# Reading an antibody interface on a DUF2185 protein, one mutation at a time

A binder at this site has to deal with charged and nonpolar surfaces side by side. Strands bearing small and branched hydrocarbon side chains share the site with an acidic loop, a helical glutamate and some arginines. Covering nonpolar surface pays, but stripping water from a charge or backbone group is costly unless the binder supplies a partner.

The target is a DUF2185 domain-containing protein from Comamonadaceae, possibly one domain of it: MTWNFLQPRNLAVITTNRVVAGENEVLHVSHDEDDGGWQFLDGAAFAEADALVVGLGRMIDSDPTLAELADLPEGFVAKRRSKSDAWVRERRV

The starting binder is an antibody Fv with heavy (HC) and light (LC) variable domains: VH: EVQLVESGGGLVQPGGSLRLSCAASGYTFSNYFMNWVRQAPGKGLEWMGWILTSKGLRIYADSVKGRFTFSLDTSKSTAYLQMNSLRAEDTAVYYCARRTFTVGFRYWGQGTLVTVSS VL: DIQMTQSPSSLSASVGDRVTITCKASQNIDQDIAWYQQKPGKAPKALIYSADERFSGVPYRFSGSGSGTDFTLTISSLQPEDFATYYCQQEVIEPWTFGQGTKVEIK

Numbering is sequential along each chain, and residues without an HC or LC label belong to the target, except within mutation names. Every structure and outcome here is a computer prediction, not a measurement. Each step mutates the running best and is compared with it.

## Step 1. HC p.Asn31Gly

With HC p.Asn31Gly, in CDR-H1, predicted binding is stronger. HC Asn31 rests against Asp35 in the target's acidic loop, whereas glycine only grazes it. Less contact does not obviously explain a gain, though removing the side chain may relieve crowding around the carboxylate. The mutation joins the running best.

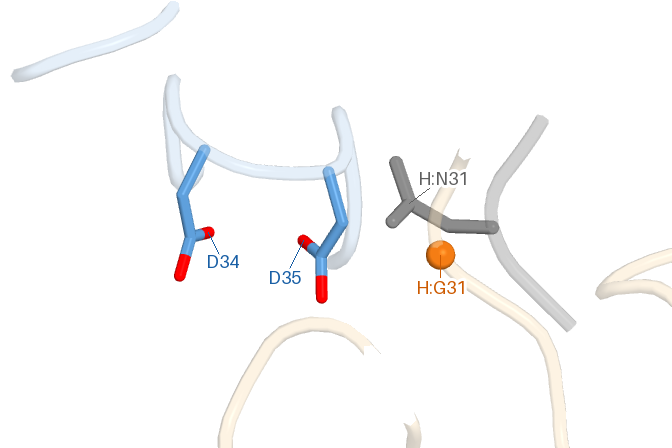
HC p.Asn31Gly beside target Asp34 and Asp35, with the old side chain in gray, the new one in orange and target residues in blue. Only one of the repeated predictions is pictured each time, with dashes for its possible hydrogen bonds; the description keeps to bonds found in a majority of the models.

## Step 2. HC p.Ser54Ala

HC p.Ser54Ala, in CDR-H2, scores far below the running best. HC Ser54 lies against Asp35 and hydrogen-bonds to it. Alanine lacks the hydroxyl, and the variant yields no reliable binding pose, so its contacts cannot be read. The aspartate plausibly needs a hydrogen-bond donor here, and serine stays.

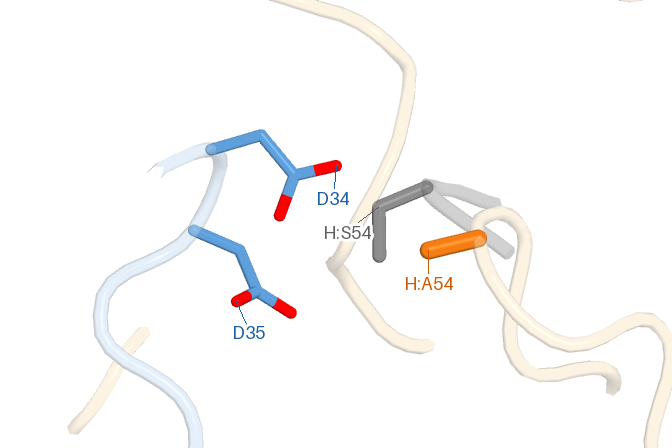
HC p.Ser54Ala with target Asp34 and Asp35.

## Step 3. HC p.Trp50Arg

The CDR-H2 mutation HC p.Trp50Arg is expected to reduce affinity. HC Trp50 covers the strand residue Val53, while arginine instead hydrogen-bonds to the backbone of Ala51.

The surroundings shift too. HC Ile59 reaches Ala49, LC Ile93 reaches Val20, and LC Val92 forms a backbone bond with Gly55, but HC Phe33 and HC Phe101 stop packing against Ala12. The gains apparently cannot repay the lost aromatic cover, and tryptophan is retained.

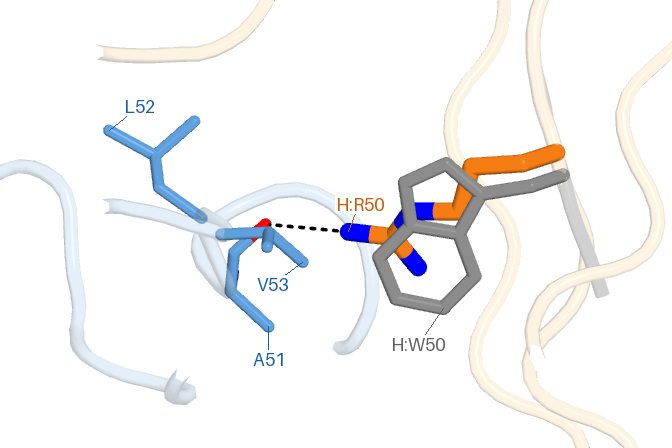
HC p.Trp50Arg with target Ala51, Leu52 and Val53.

## Step 4. LC p.Glu94Asp

Predicted affinity increases with LC p.Glu94Asp, in CDR-L3. In the running best, LC Glu94 simply leans on Val53. Aspartate hydrogen-bonds to that residue's backbone through both its side chain and its own main chain, and nearby LC Val92 gains a backbone bond with Gly55.

The charge is unchanged, which points to geometry: a shorter side chain may let the loop settle against the strand. Aspartate is carried forward.

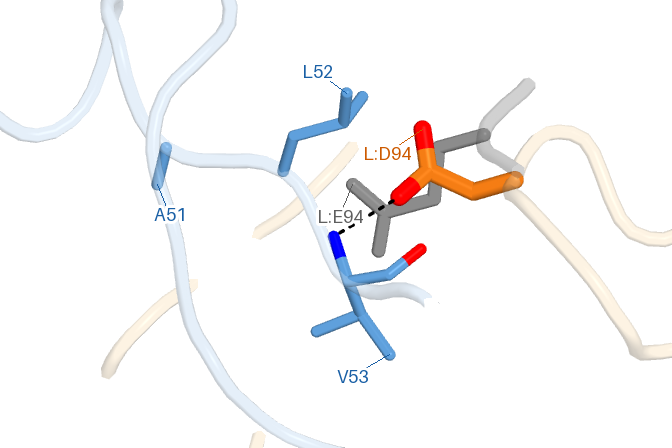
LC p.Glu94Asp with target Ala51, Leu52 and Val53.

## Step 5. HC p.Phe33Val

Predicted binding is much weaker with HC p.Phe33Val, in CDR-H1. The ring of HC Phe33 spans Ala12 and Val53, and with valine the model cannot place the antibody with confidence. Valine is also hydrophobic, but it probably lacks the reach and breadth to cover this patch. Phenylalanine remains.

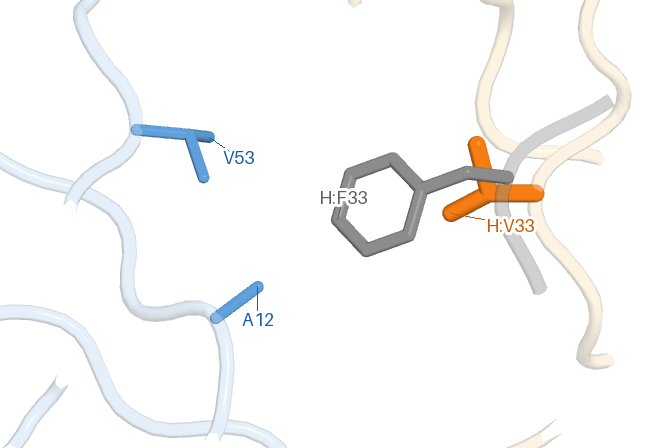
HC p.Phe33Val, laid onto the earlier design's pose, with target Ala12 and Val53.

## Step 6. HC p.Arg58His

HC p.Arg58His, in CDR-H2, is expected to reduce affinity sharply. HC Arg58 lies along the target's helical Glu48, forms a salt bridge with it and adds a hydrogen bond from its own backbone. Histidine manages only a hydrogen bond. Shorter and mostly neutral at physiological pH, it seems a poor substitute for that combined grip, and it is not kept.

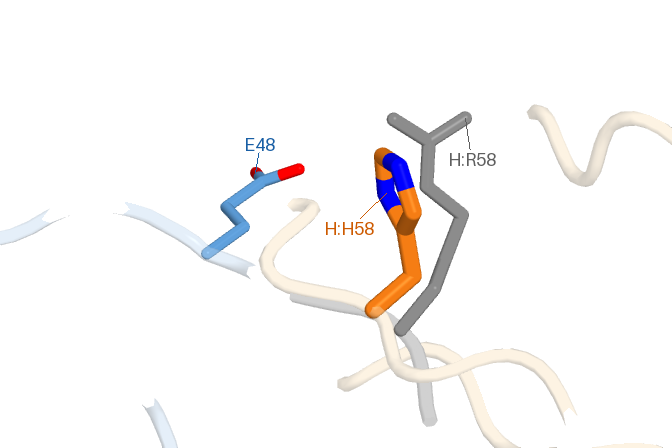
HC p.Arg58His with target Glu48.

## Step 7. LC p.Val92Glu

LC p.Val92Glu, in CDR-L3, scores far above the running best. LC Val92 already bonds backbone to backbone with Gly55 and touches the target's own Arg58. Glutamate preserves these contacts and adds a salt bridge to that arginine.

The likely advantage is that its methylene groups still provide packing while its carboxylate answers a charge that valine cannot. This variant becomes the running best.

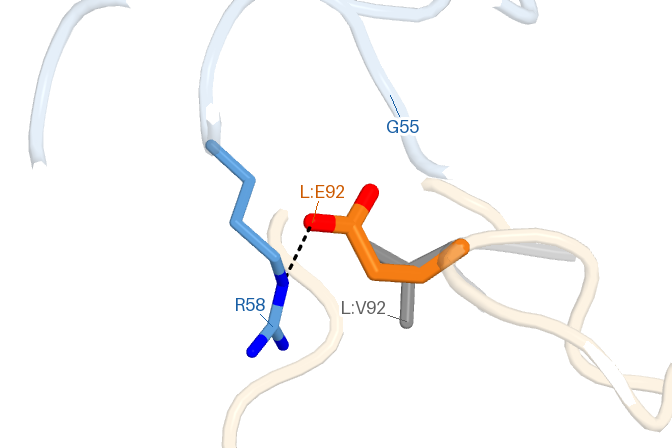
LC p.Val92Glu with target Gly55 and Arg58.

## Step 8. HC p.Arg58Lys

HC p.Arg58Lys leaves predicted affinity about the same. Lysine reproduces the arginine's packing, backbone hydrogen bond and salt bridge with Glu48. Set beside histidine, this suggests that length and positive charge matter more than the guanidinium group itself. With no clear gain, the running best keeps arginine.

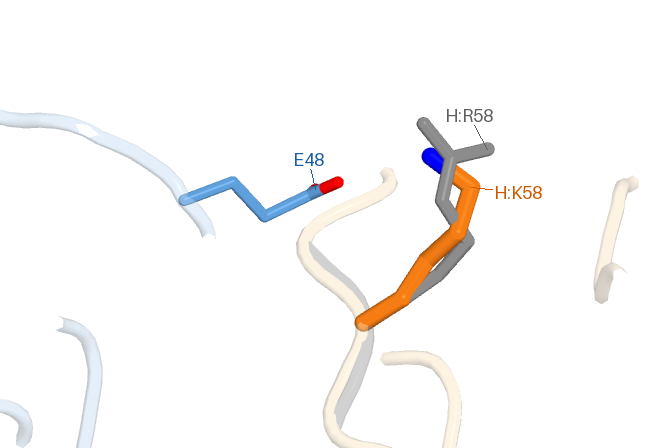
HC p.Arg58Lys with target Glu48.

## Step 9. HC p.Leu52Lys

Predicted affinity decreases steeply with HC p.Leu52Lys, in CDR-H2. HC Leu52 only brushes Ile14 and Asp35, whereas lysine packs against Ile14 and forms a salt bridge with Asp35.

Those contacts, however, previously belong to HC Lys55, which loses them and ends up near the like charge of target Arg92. HC Phe101 also loses its backbone bond with Ala12, although HC Arg99 gains packing on Ala12 and a hydrogen bond to the Asn10 backbone. The new lysine appears to displace an established partner and disturb its neighbours, so leucine stays.

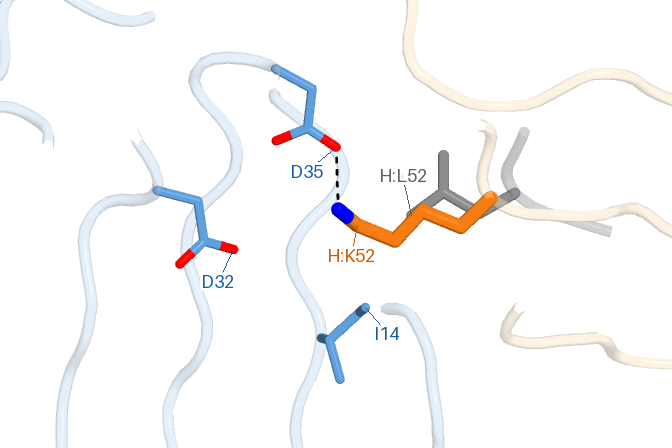
HC p.Leu52Lys with target Ile14, Asp32 and Asp35.

## Step 10. HC p.Phe101Tyr

HC p.Phe101Tyr, in CDR-H3, scores below the running best. HC Phe101 nestles among Leu11, Ala12, Asp35 and Gly37, and its backbone bonds to that of Ala12. Tyrosine contacts only Pro8 and Leu11 and lacks the backbone bond. Its hydroxyl may not fit the original niche, forcing the ring elsewhere. The mutation is dropped.

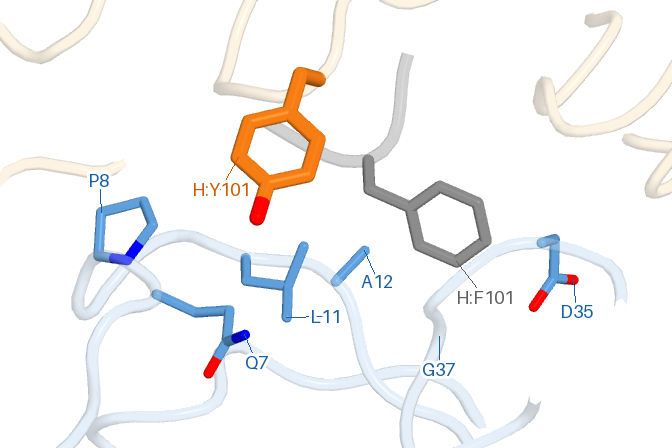
HC p.Phe101Tyr with target Gln7, Pro8, Leu11, Ala12, Asp35 and Gly37.

## Step 11. HC p.Arg99Lys

Predicted binding is essentially unchanged by HC p.Arg99Lys, in CDR-H3. HC Arg99 makes only glancing contact with Asn10 and Ala12, and lysine has no persistent contact with the target. A swap that conserves charge probably has little to disturb here. The running best stands.

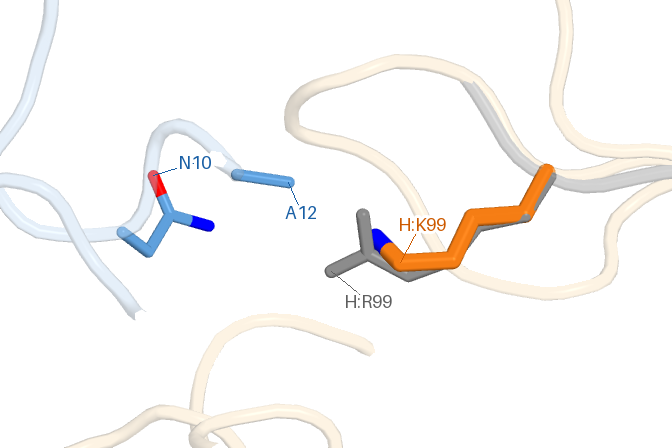
HC p.Arg99Lys with target Asn10 and Ala12.

## Step 12. HC p.Leu57Asn

A large decrease in predicted affinity follows HC p.Leu57Asn, in CDR-H2. HC Leu57 fits against Ile14, Glu48 and Ala51, while asparagine merely skims Glu48. The two side chains are similar in size, so the likely problem is a polar amide facing a largely hydrocarbon surface. Leucine is kept.

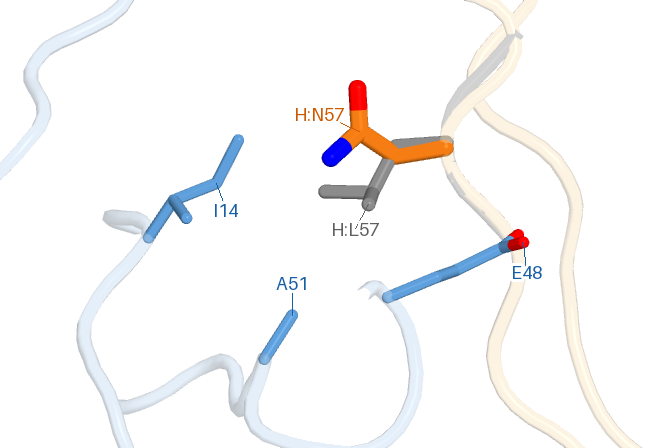
HC p.Leu57Asn with target Ile14, Glu48 and Ala51.

## Step 13. HC p.Arg58Asn

HC p.Arg58Asn makes predicted binding far weaker. The arginine's salt bridge, packing and backbone bond with Glu48 all disappear, and asparagine holds no lasting contact with the target. A short, neutral side chain seems unable to engage the glutamate, so arginine remains.

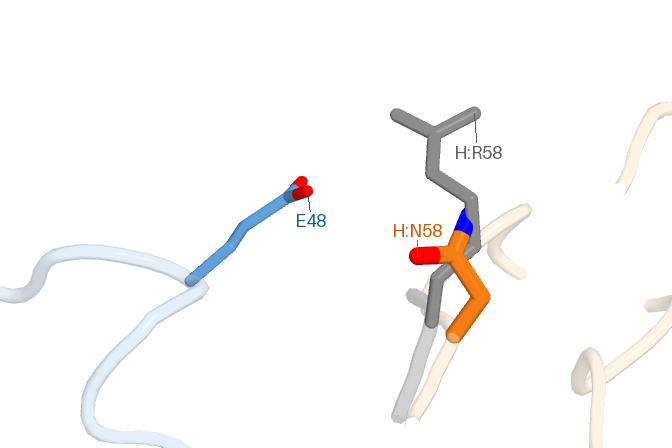
HC p.Arg58Asn with target Glu48.

## Step 14. HC p.Thr102Val

HC p.Thr102Val, in CDR-H3, is expected to reduce affinity. HC Thr102 sits against Pro8 and Leu11, and its backbone hydrogen-bonds to Asn10. Valine has nearly the same shape, yet only just reaches Pro8 and Asn10.

Because the lost bond comes from the main chain, the contacts do not directly explain why the hydroxyl matters; it may help position the loop. Threonine is retained.

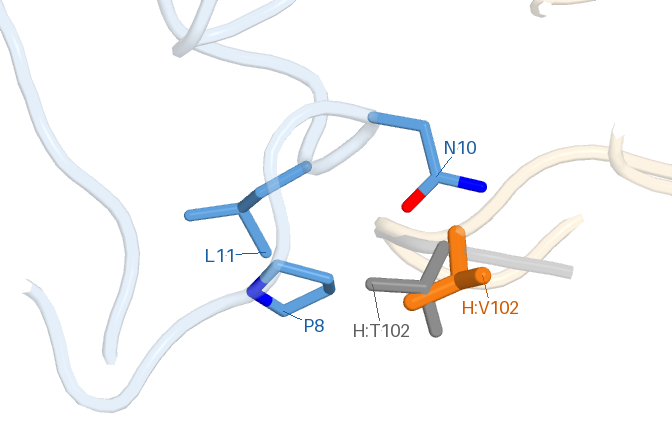
HC p.Thr102Val with target Pro8, Asn10 and Leu11.

## Step 15. HC p.Arg58Tyr

HC p.Arg58Tyr scores far below the running best. Tyrosine hardly meets Glu48, giving up the arginine's salt bridge, packing and backbone bond, and new contact between HC Leu52 and Ile14 does not compensate. Bulk and a hydrogen-bond donor appear insufficient: of the replacements tried here, only positively charged lysine matches arginine. Tyrosine is not adopted.

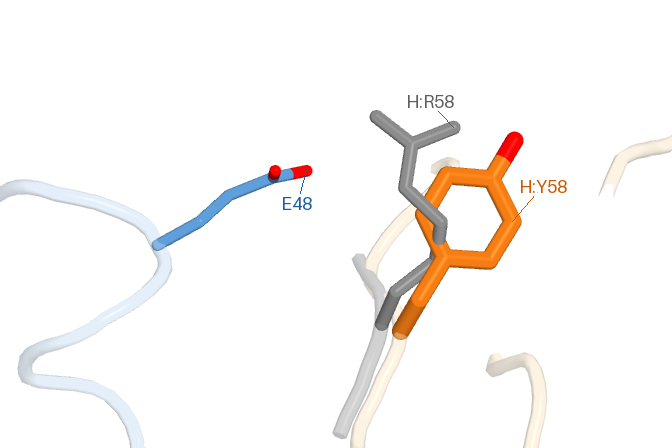
HC p.Arg58Tyr with target Glu48.

## The best design

The overall best combines HC p.Asn31Gly + LC p.Val92Glu + LC p.Glu94Asp. Its predicted binding is far stronger than that of the starting antibody, and its interface is modelled with confidence.

Final sequence: VH: EVQLVESGGGLVQPGGSLRLSCAASGYTFSGYFMNWVRQAPGKGLEWMGWILTSKGLRIYADSVKGRFTFSLDTSKSTAYLQMNSLRAEDTAVYYCARRTFTVGFRYWGQGTLVTVSS VL: DIQMTQSPSSLSASVGDRVTITCKASQNIDQDIAWYQQKPGKAPKALIYSADERFSGVPYRFSGSGSGTDFTLTISSLQPEDFATYYCQQEEIDPWTFGQGTKVEIK

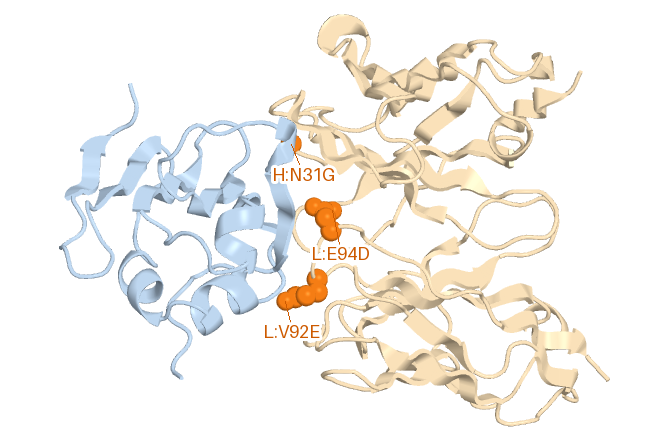
The final complex, with the target in pale blue, the binder in pale orange and side chains that differ from the start as orange spheres.

## What this target wants from a binder

On the nonpolar surface, the predictions favor aromatic cover from HC Phe33 and HC Trp50 over Val53, HC Phe101 beside Leu11 and Ala12, and hydrophobic HC Leu57 against Ile14 and Ala51. They also favor backbone hydrogen bonds, with HC Thr102 meeting Asn10 and the short LC Asp94 meeting Val53.

For the charges, they favor well-placed partners: arginine or lysine at HC position 58 for Glu48, glutamate at LC position 92 for target Arg58, and the HC Ser54 hydroxyl for Asp35, with glycine nearby at HC position 31. HC Lys55 pairs with Asp32, Asp34 and Asp35 in the model, though it is never mutated itself.

The predictions argue against shrinking the HC Phe33 ring, adding polar groups at the nonpolar contacts, removing the hydroxyls of HC Ser54 or HC Thr102, neutralizing HC position 58, or placing a competing lysine at HC position 52. A new salt bridge looks most useful when the contacts around it survive.